# A nanobody against a Methylococcus tail assembly chaperone

The surface this nanobody covers is mostly helical, mixing acidic side chains with hydrophobic patches. It belongs to a tail assembly chaperone from Methylococcus, possibly just one domain of that protein. Every structure and outcome here comes from a computer prediction, and none from an assay.

Target sequence: MAFKLGTQEVLGKPIARKVMLPVCNEAGTPVNHQITLLYNRMTVEEIGAAYAALAEDARMLEALTGPELTAAVLDMHATHVLRLASGWREVQAEDGAEAAFTFDNVRALLNSVPKAYDRITEEFQKANRGGAALGN

Starting nanobody: QVQLQESGGGLVQAGGSLRLSCAASGYTRLINSIGWYRQAPGKEREFVAAIYSFGFTEYADSVKGRFTISRDNAKNTVYLQMNSLKPEDTAVYYCAARTLLDRDKYYWGQGTQVTVSS

Structure prediction before any mutation:
């Protein structure tokens, strides 16, 4: 079947990907905890726009220092994740139910697991390499 | 010390539109989010919409597609454009702010009444 330009397949349903989050156990040893991210299917221009927005946001932080900077970076990173993804699985609220994919819950994950942002964004890049990035 | 002042409420016919404003003053550069909540008689206060420091927006399901939250940073003002209003939207609307460093504390405005007649 030929690839059809401008089709819904490029802009279709989210891409489900497993993301490994290293979390230290009681002994201080990192153990991977696996969650699923539901990444948006994005065109090259849309990905470029998301990363340009991140770069612009980062420039807005230059006047901040200390705890304010730390908090603003978490907000910026949570915002970027929310641009790249539309949902997740295997993330629980305190009551054991699946946590809703909201700004506050995404930020809480990034605050709790220092490498979460890097792992989520790295996996996004892998999921979106299927035409442009892989094999080049 | 964040102070919020709502305006723009009133009486409107079903199907009509209103725009609420929330002007923020005080130490506003630490604001993480500004949102709108509403409370109808005999009901709990409920979330309506929020805008976060880097422009991400969230909406309650009951208002998606009808309400739009936006921000004018030069005026430190957040707007709620309410279209296709229904009698069920009748409530006192409050704006609320949260700060970067004390995310459990809400700073509330005094509220503005929105009444949608059938």
């Amino acid at each position: 079947m030929a690839f059809k330009l401008g089709t819904q397949e490029v802009l279709g349903k989210p891409i489900a990907r497993k993301v490994m989050l290293p979390v230290c156990n009681e002994a201080g040893t990192p153990v991977n905890h696996q969650i699923t991210l539901l990444y948006n299917r994005m065109t090259v221009e849309e990905i470029g726009a998301a990363y340009a927005a991140l770069a612009e946001d980062a420039r807005m932080l230059e006047a901040l220092t200390g705890p304010e900077l730390t908090a603003a970076v978490l907000d910026m990173h949570a915002t970027h994740v929310l641009r790249l993804a539309s949902g997740w699985r295997e993330v629980q609220a305190e009551d054991g139910a699946e946590a809703a994919f909201t700004f506050d819950n995404v930020r809480a994950l990034l605050n709790s697991v220092p490498k979460a942002y890097d792992r989520i964004t790295e996996e996004f890049q892998k999921a979106n390499r299927g035409g442009a990035a892989l094999g080049n | 010390q964040v102070q919020l002042q709502e305006s723009g409420g009133g009486l409107v016919q079903a199907g009509g539109s209103l725009r609420l404003s929330c002007a923020a003053s005080g130490y506003t550069r630490l604001i993480n989010s500004i949102g709108w909540y509403r409370q109808a008689p005999g009901k709990e206060r409920e979330f309506v919409a929020a805008i976060y420091s880097f422009g991400f927006t969230e909406y309650a399901d009951s208002v998606k597609g009808r309400f739009t939250i936006s921000r004018d940073n030069a005026k430190n003002t957040v707007y709620l454009q309410m279209n296709s209003l229904k009698p069920e939207d009748t409530a006192v609307y409050y704006c609320a702010a949260r700060t970067l460093l004390d995310r459990d504390k809400y700073y509330w405005g005094q509220g503005t009444q929105v009444t949608v007649s059938s």

Residues are numbered sequentially along each chain, not by an antibody scheme. All swaps are in the nanobody, mainly within reach of the target on its binding loops, CDR1, CDR2 and CDR3. Each candidate is built from and compared with the current lead, initially the starting nanobody.

## The CDR2 aromatics and their neighbours

Q: What happens on swapping leucine 30 to isoleucine, tyrosine 52 to methionine, phenylalanine 54 to threonine and arginine 103 to lysine? Leu30 touches target Glu68, Tyr52 meets target Phe103, and Arg103 forms salt bridges with target Asp75 and Asp104. Phe54 nestles among target Asp57, Leu61, Asp75, Met76 and Thr79.

A: Computed binding goes down sharply, and the model cannot place the nanobody reliably. Threonine may be too small for the space Phe54 fills, though any of the swaps could contribute.

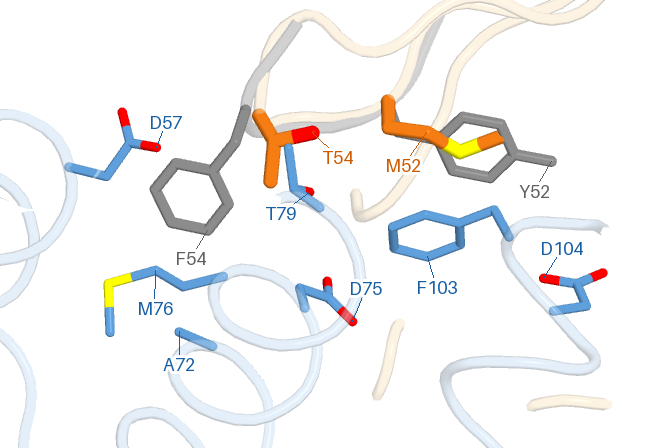
Phenylalanine 54 to threonine and tyrosine 52 to methionine, overlaid on the earlier pose near target Met76 and Phe103, with old side chains gray, new ones orange and target residues blue. The close-ups each come from a single predicted structure, whose polar contacts are dashed; the text goes by what most predictions agree on, which may be fewer bonds.

Q: What about arginine 29 to asparagine with tyrosine 52 to leucine? Arg29, in CDR1, pairs with target Glu68, while Tyr52 rests against target Phe103.

A: This candidate is far less likely to bind, by the model. Asn29 finds no lasting partner. Leu52 still reaches target Phe103, but the nanobody's Phe56 loses it. The missing salt bridge or weaker aromatic packing could be responsible.

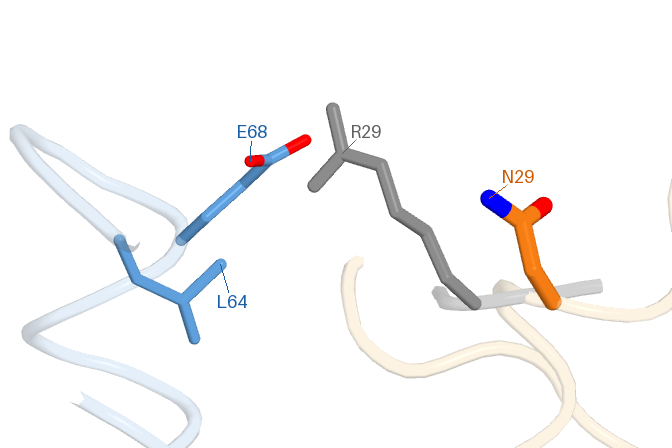
Arginine 29 to asparagine, beside target Leu64 and Glu68.

Q: How does phenylalanine 54 to tryptophan fare alongside arginine 98 to tyrosine? Phe54 sits by target Met76 and Thr79, and Arg98, in CDR3, bridges to target Asp104.

A: The pair is predicted to be very harmful, leaving no dependable pose. Tryptophan may be too bulky, and tyrosine cannot replace a positive charge facing an aspartate.

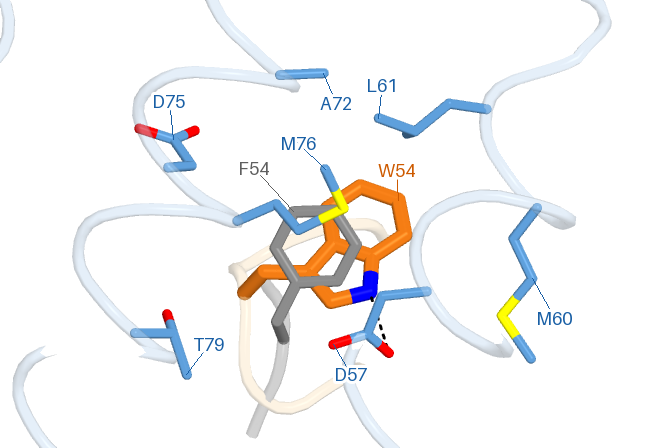
Phenylalanine 54 to tryptophan, among target Asp57, Leu61, Met76 and Thr79.

Q: Suppose we swap tyrosine 52 to arginine and phenylalanine 56 to valine? Both rings lie against target Phe103, and Phe56 also touches target Leu82.

A: Computed binding drops steeply, and the placement becomes uncertain. A charged chain and a short branched one probably cover this hydrophobic patch poorly.

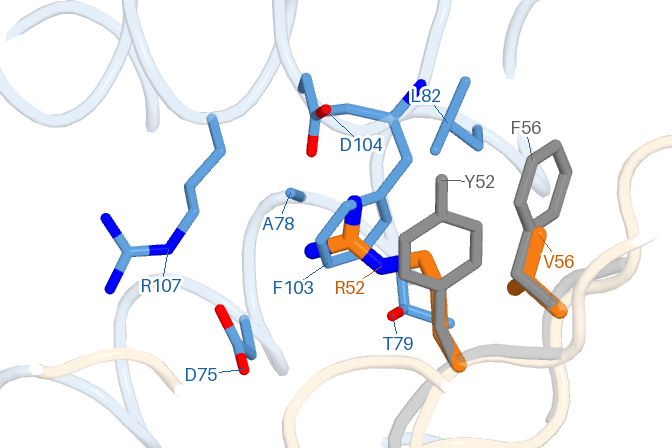
Tyrosine 52 to arginine and phenylalanine 56 to valine, overlaid on the earlier pose near target Leu82 and Phe103.

Q: What follows from phenylalanine 54 to arginine with leucine 101 to histidine? Phe54's neighbours include target Asp57 and Asp75, while Leu101, in CDR3, lies on target Pro67 and Glu68.

A: The swaps are predicted to diminish binding greatly, and no clear complex emerges. Despite the nearby acids, position 54 may need a hydrophobic ring more than a charge. Histidine also makes position 101 more polar.

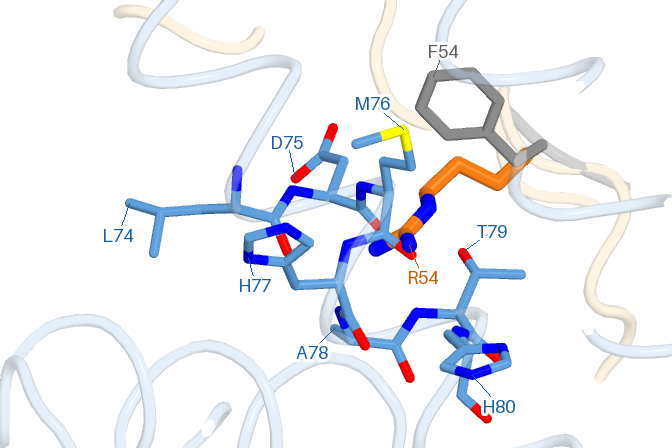
Phenylalanine 54 to arginine, overlaid on the earlier pose near target Asp75, Met76 and Thr79.

Q: And leucine 30 to arginine, serine 53 to threonine, phenylalanine 54 to tyrosine and phenylalanine 56 to leucine? Leu30 touches target Glu68, Ser53 grazes target Asp75, Phe54 sits by target Met76, and Phe56 covers target Leu82 and Phe103.

A: Computed binding goes down, although the nanobody still docks. Arg30 gains a salt bridge to target Glu68, Thr53 brushes target Met60, and Leu56 keeps the old partners. Tyr54 trades target Leu61 for Met60, and its backbone hydrogen-bonds to target Arg83. These contacts do not explain the decline.

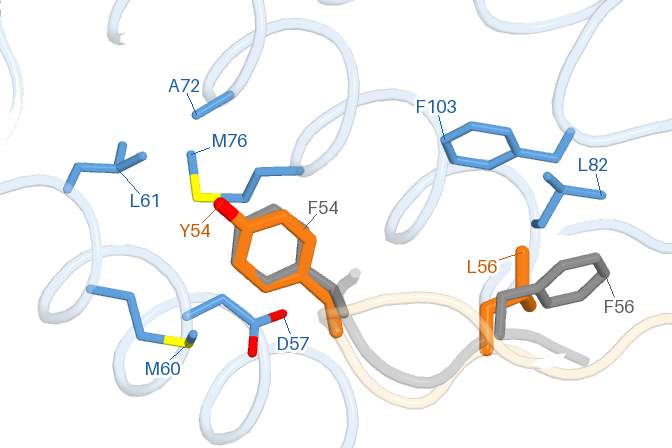
Phenylalanine 54 to tyrosine and phenylalanine 56 to leucine, with target Met60, Met76, Leu82 and Phe103.

Q: What do phenylalanine 54 to isoleucine and leucine 101 to isoleucine do? The old side chains meet the target around Met76 and Pro67, respectively.

A: By the model, binding becomes much less likely, and no pose is trustworthy. Both positions stay hydrophobic, so shape probably matters: isoleucine branches near the backbone and has no flat face.

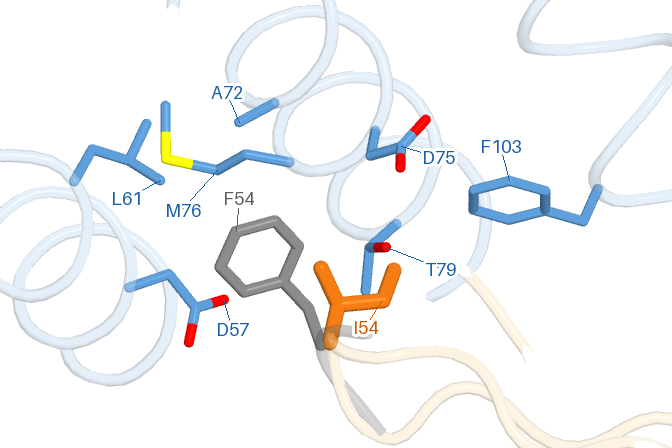
Phenylalanine 54 to isoleucine, overlaid on the earlier pose near target Leu61, Met76 and Thr79.

Q: How about serine 53 to arginine with phenylalanine 56 to tyrosine? Ser53 only skims target Asp75, and Phe56 rests on target Leu82 and Phe103.

A: Computed binding goes up, and this candidate becomes the current lead. Tyr56 keeps both partners, while Arg53 lightly touches target Leu64. The nanobody's Glu58 now also presses against target Phe103, and its Phe54 leaves target Leu61. Keeping a ring at 56 and adding positive charge near an acidic surface may both help.

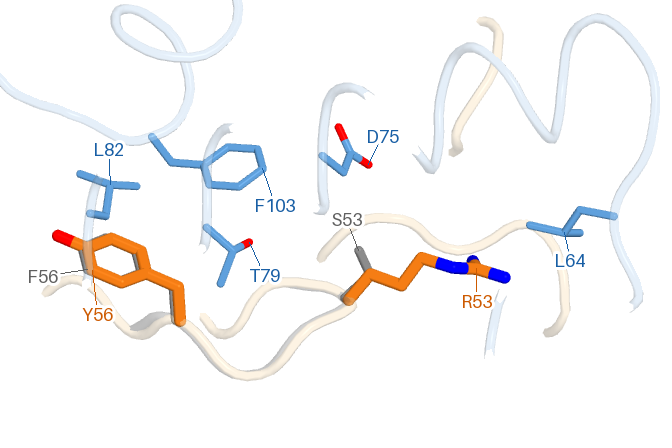
Phenylalanine 56 to tyrosine and serine 53 to arginine, with target Leu64, Asp75, Leu82 and Phe103.

Q: On this lead, what comes of phenylalanine 54 to tryptophan with leucine 101 to arginine? Phe54 lies among target Asp57, Met60, Asp75, Met76 and Thr79, its backbone bonded to target Arg83. Leu101 covers target Pro67 and Glu68.

A: The combination is predicted to be severely harmful, with no reliable docking. Tryptophan has now done poorly with different companions, which suggests crowding at 54 without clearing Arg101.

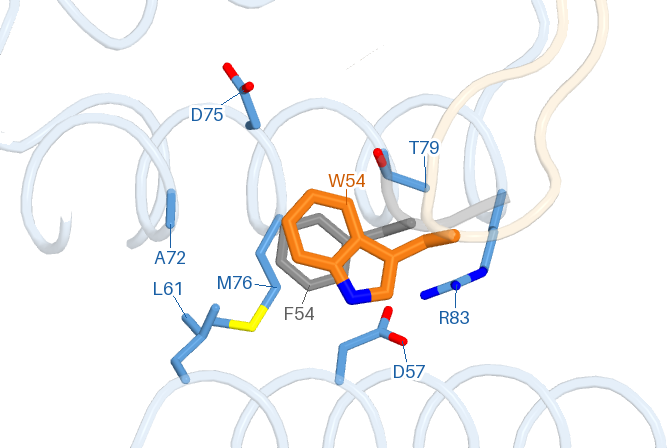
Phenylalanine 54 to tryptophan, with target Asp57, Met76, Thr79 and Arg83.

## CDR1 and the edge near target Glu68

Q: What is the effect of arginine 29 to lysine with leucine 30 to serine? In the current lead Arg29 has no lasting contact, and Leu30 leans on target Glu68.

A: The swaps are predicted to boost binding, and both are carried forward. Lys29 brushes target Ala63 and Leu64, and Ser30 just reaches target Glu68. That glutamate gains a hydrogen bond from the nanobody's Tyr27 and packing from its Leu100, though Glu58 eases off target Phe103. The smaller serine may let its neighbours settle closer.

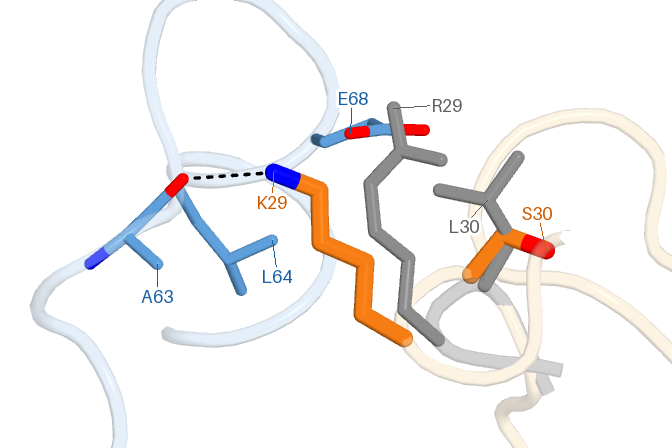
Leucine 30 to serine and arginine 29 to lysine, beside target Ala63, Leu64 and Glu68.

Q: What if we swap asparagine 32 to alanine, serine 33 to aspartate, tyrosine 52 to phenylalanine and aspartate 102 to asparagine? Asn32 hydrogen-bonds to target Asp75, and Tyr52 touches target Phe103. Ser33 and Asp102 have no regular target partner.

A: This candidate is more likely to bind, by the model, and takes over as the current lead. Phe52 keeps its contact, Ala32 only grazes target Asp75, and Asp33 and Asn102 remain unengaged. The nanobody's Arg103 loses its bridge to target Asp104. The contacts offer no explanation for the gain, though phenylalanine may suit its hydrophobic neighbour better.

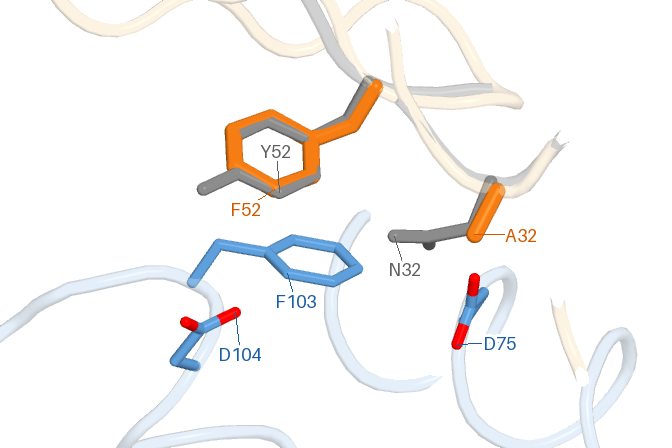
Tyrosine 52 to phenylalanine and asparagine 32 to alanine, with target Asp75, Phe103 and Asp104.

## Across the helical face to target Phe103

Q: Where do phenylalanine 54 to glutamine and leucine 101 to phenylalanine take us? Phe54 contacts target Asp57, Asp75, Met76 and Thr79, while Leu101 lies on target Pro67 and Glu68.

A: Computed binding falls a long way, and the model finds no convincing arrangement. Flexible, polar glutamine is probably a poor substitute for a ring, and Phe101 may add unwelcome bulk.

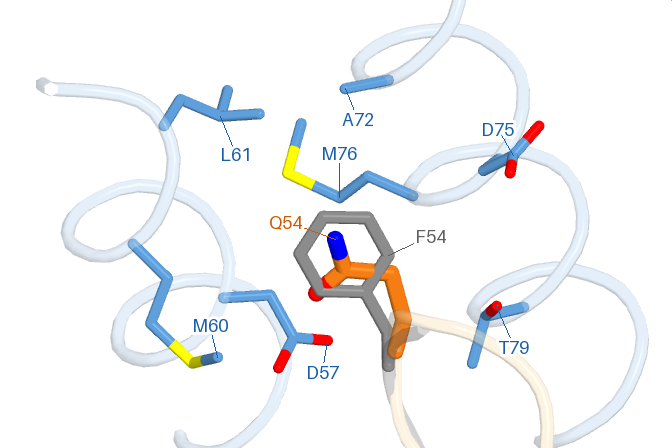
Phenylalanine 54 to glutamine, overlaid on the earlier pose near target Asp57, Asp75, Met76 and Thr79.

Q: What about lysine 29 to tryptophan, phenylalanine 52 to glycine, arginine 53 to threonine and glutamate 58 to leucine? Lys29 now hydrogen-bonds to the backbone of target Ala63, Phe52 meets target Phe103, and Arg53 skims target Leu64 and Ala72. Glu58 touches target Thr102 and hydrogen-bonds to the backbone of target Phe103.

A: Together they are predicted to diminish binding heavily, leaving the pose in doubt. Removing a ring and the groups that bond to the target's backbone probably costs too much, but the individual effects cannot be separated.

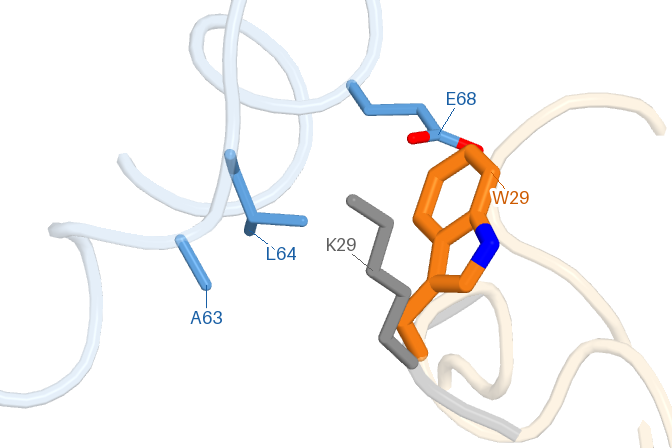
Lysine 29 to tryptophan, overlaid on the earlier pose beside target Ala63, Leu64 and Glu68.

Q: What happens with lysine 29 to arginine and arginine 53 to serine, both starting residues? Lys29 bonds to the backbone of target Ala63, and Arg53 lightly touches target Leu64 and Ala72.

A: The reversal is predicted to be harmful. Arg29 holds no steady contact, and Ser53 grazes target Asp75. The nanobody's Phe54 regains target Leu61, but its Tyr27 lets go of target Glu68. Lys29, Arg53 or both may help position CDR1.

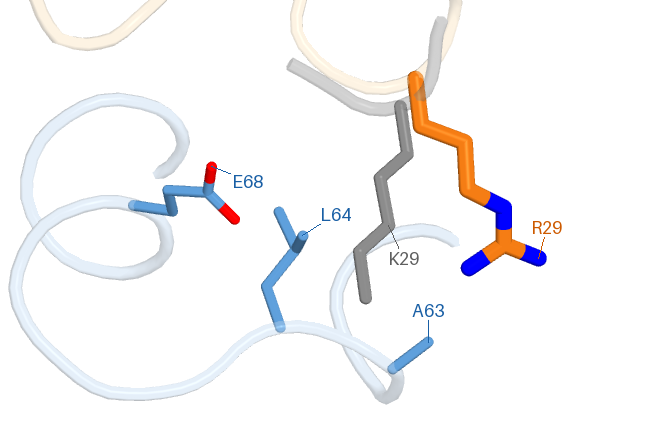
Lysine 29 to arginine, beside target Ala63, Leu64 and Glu68.

Q: How does a candidate fare with serine 30 to proline, phenylalanine 54 to leucine, glutamate 58 to tyrosine and arginine 98 to asparagine? Ser30 brushes target Glu68, Phe54 sits by target Met76, Glu58 bonds to target Phe103's backbone, and Arg98 pairs with target Asp104.

A: It is far less likely to bind, by the model, which cannot settle on a placement. Losing the ring, the carboxylate or the salt bridge could each matter, and proline may distort CDR1.

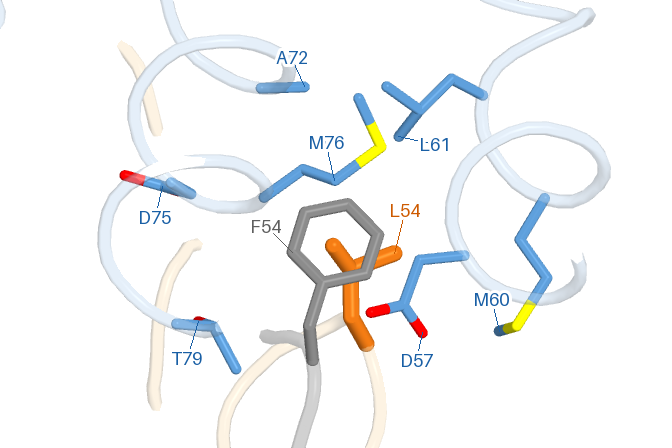
Phenylalanine 54 to leucine, among target Asp57, Leu61, Met76 and Thr79.

Q: And glutamate 58 to leucine with leucine 100 to serine? Glu58 engages target Thr102 and Phe103, while Leu100, in CDR3, nestles against target Leu64, Glu68, Ala71 and Ala72.

A: Computed binding goes down markedly. Leu58 makes no lasting contact, and the nanobody's Lys29 loses its bond to target Ala63. Ser100 hydrogen-bonds to target Asp75, and the nanobody's Arg53 and Arg103 gain salt bridges to target Asp75 and Asp104, respectively. These polar gains apparently cannot repay the lost packing and backbone bonds.

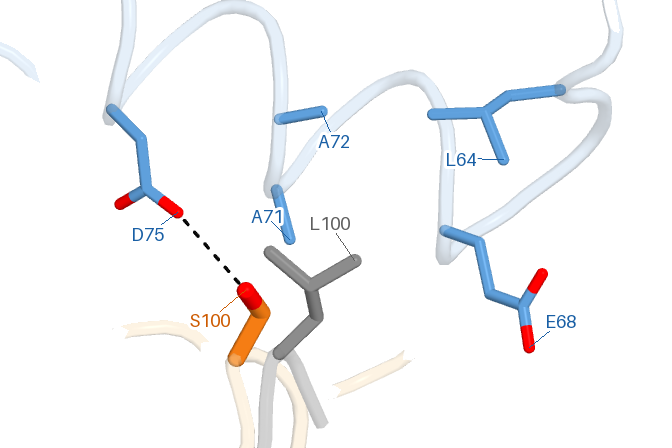
Leucine 100 to serine, with target Leu64, Glu68, Ala71, Ala72 and Asp75.

Q: What results from phenylalanine 52 to methionine with tyrosine 56 to serine? Both rings touch target Phe103, and Tyr56 also covers target Leu82.

A: These swaps are predicted to diminish binding. Met52 still meets target Phe103, but Ser56 only skims target Thr79, Leu82 and Phe103. The nanobody's Tyr27 loses its packing against target Glu68, and its Phe54 loses the backbone bond to target Arg83. Thinner coverage of the hydrophobic patch is a likely cause.

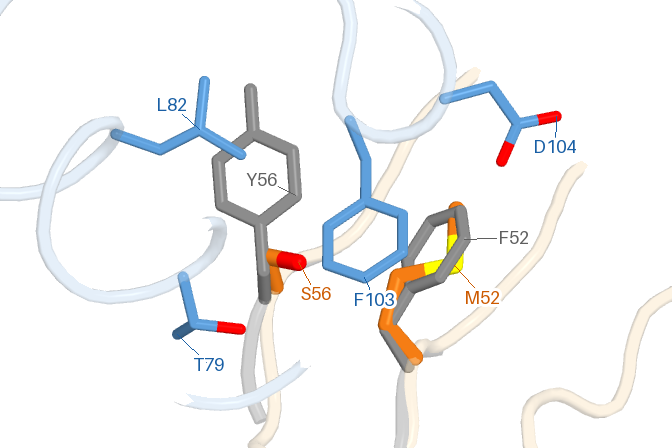
Tyrosine 56 to serine and phenylalanine 52 to methionine, with target Thr79, Leu82 and Phe103.

## The whole interface

The best design is the current lead, which carries Lys29, Ser30, Ala32, Asp33, Phe52, Arg53, Tyr56 and Asn102. Its modelled interface is confident, and its computed binding is far above the start's.

Final nanobody: QVQLQESGGGLVQAGGSLRLSCAASGYTKSIADIGWYRQAPGKEREFVAAIFRFGYTEYADSVKGRFTISRDNAKNTVYLQMNSLKPEDTAVYYCAARTLLNRDKYYWGQGTQVTVSS

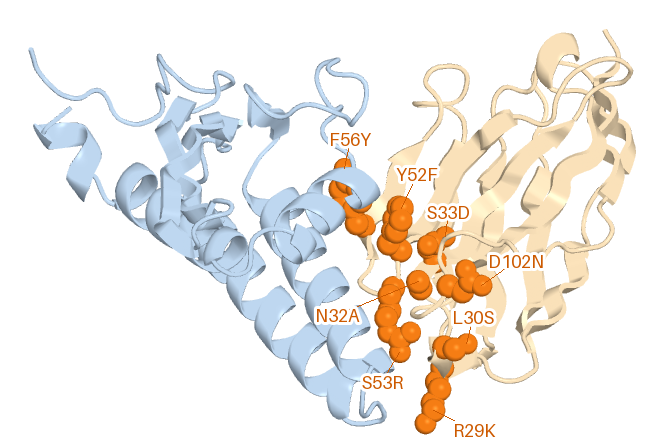
The final complex, with the target pale blue, the nanobody pale orange and side chains that differ from the start as orange spheres.

Because swaps always came in groups, the preferences at single positions are inferences.

The predictions favor an aromatic CDR2. Phenylalanine suits position 54, among target Asp57, Asp75, Met76 and Thr79. Every candidate replacing it does worse, and only the one with tyrosine keeps a credible pose. They also favor phenylalanine at 52 and tyrosine at 56 over the target's Leu82 and Phe103 patch, with Glu58 bonding to the target backbone there.

In CDR3, the favored design keeps hydrophobic Leu100 and Leu101 against the target stretch from Leu64 to Ala72, with Arg98 and Arg103 facing target Asp104 and Asp75, respectively. At the edge, it combines Lys29, a small residue at 30 and Arg53, with Tyr27 bonding to target Glu68.

The predictions argue against resizing the ring at 54, stripping the rings from 52 and 56, or giving up packing and backbone bonds in exchange for extra salt bridges.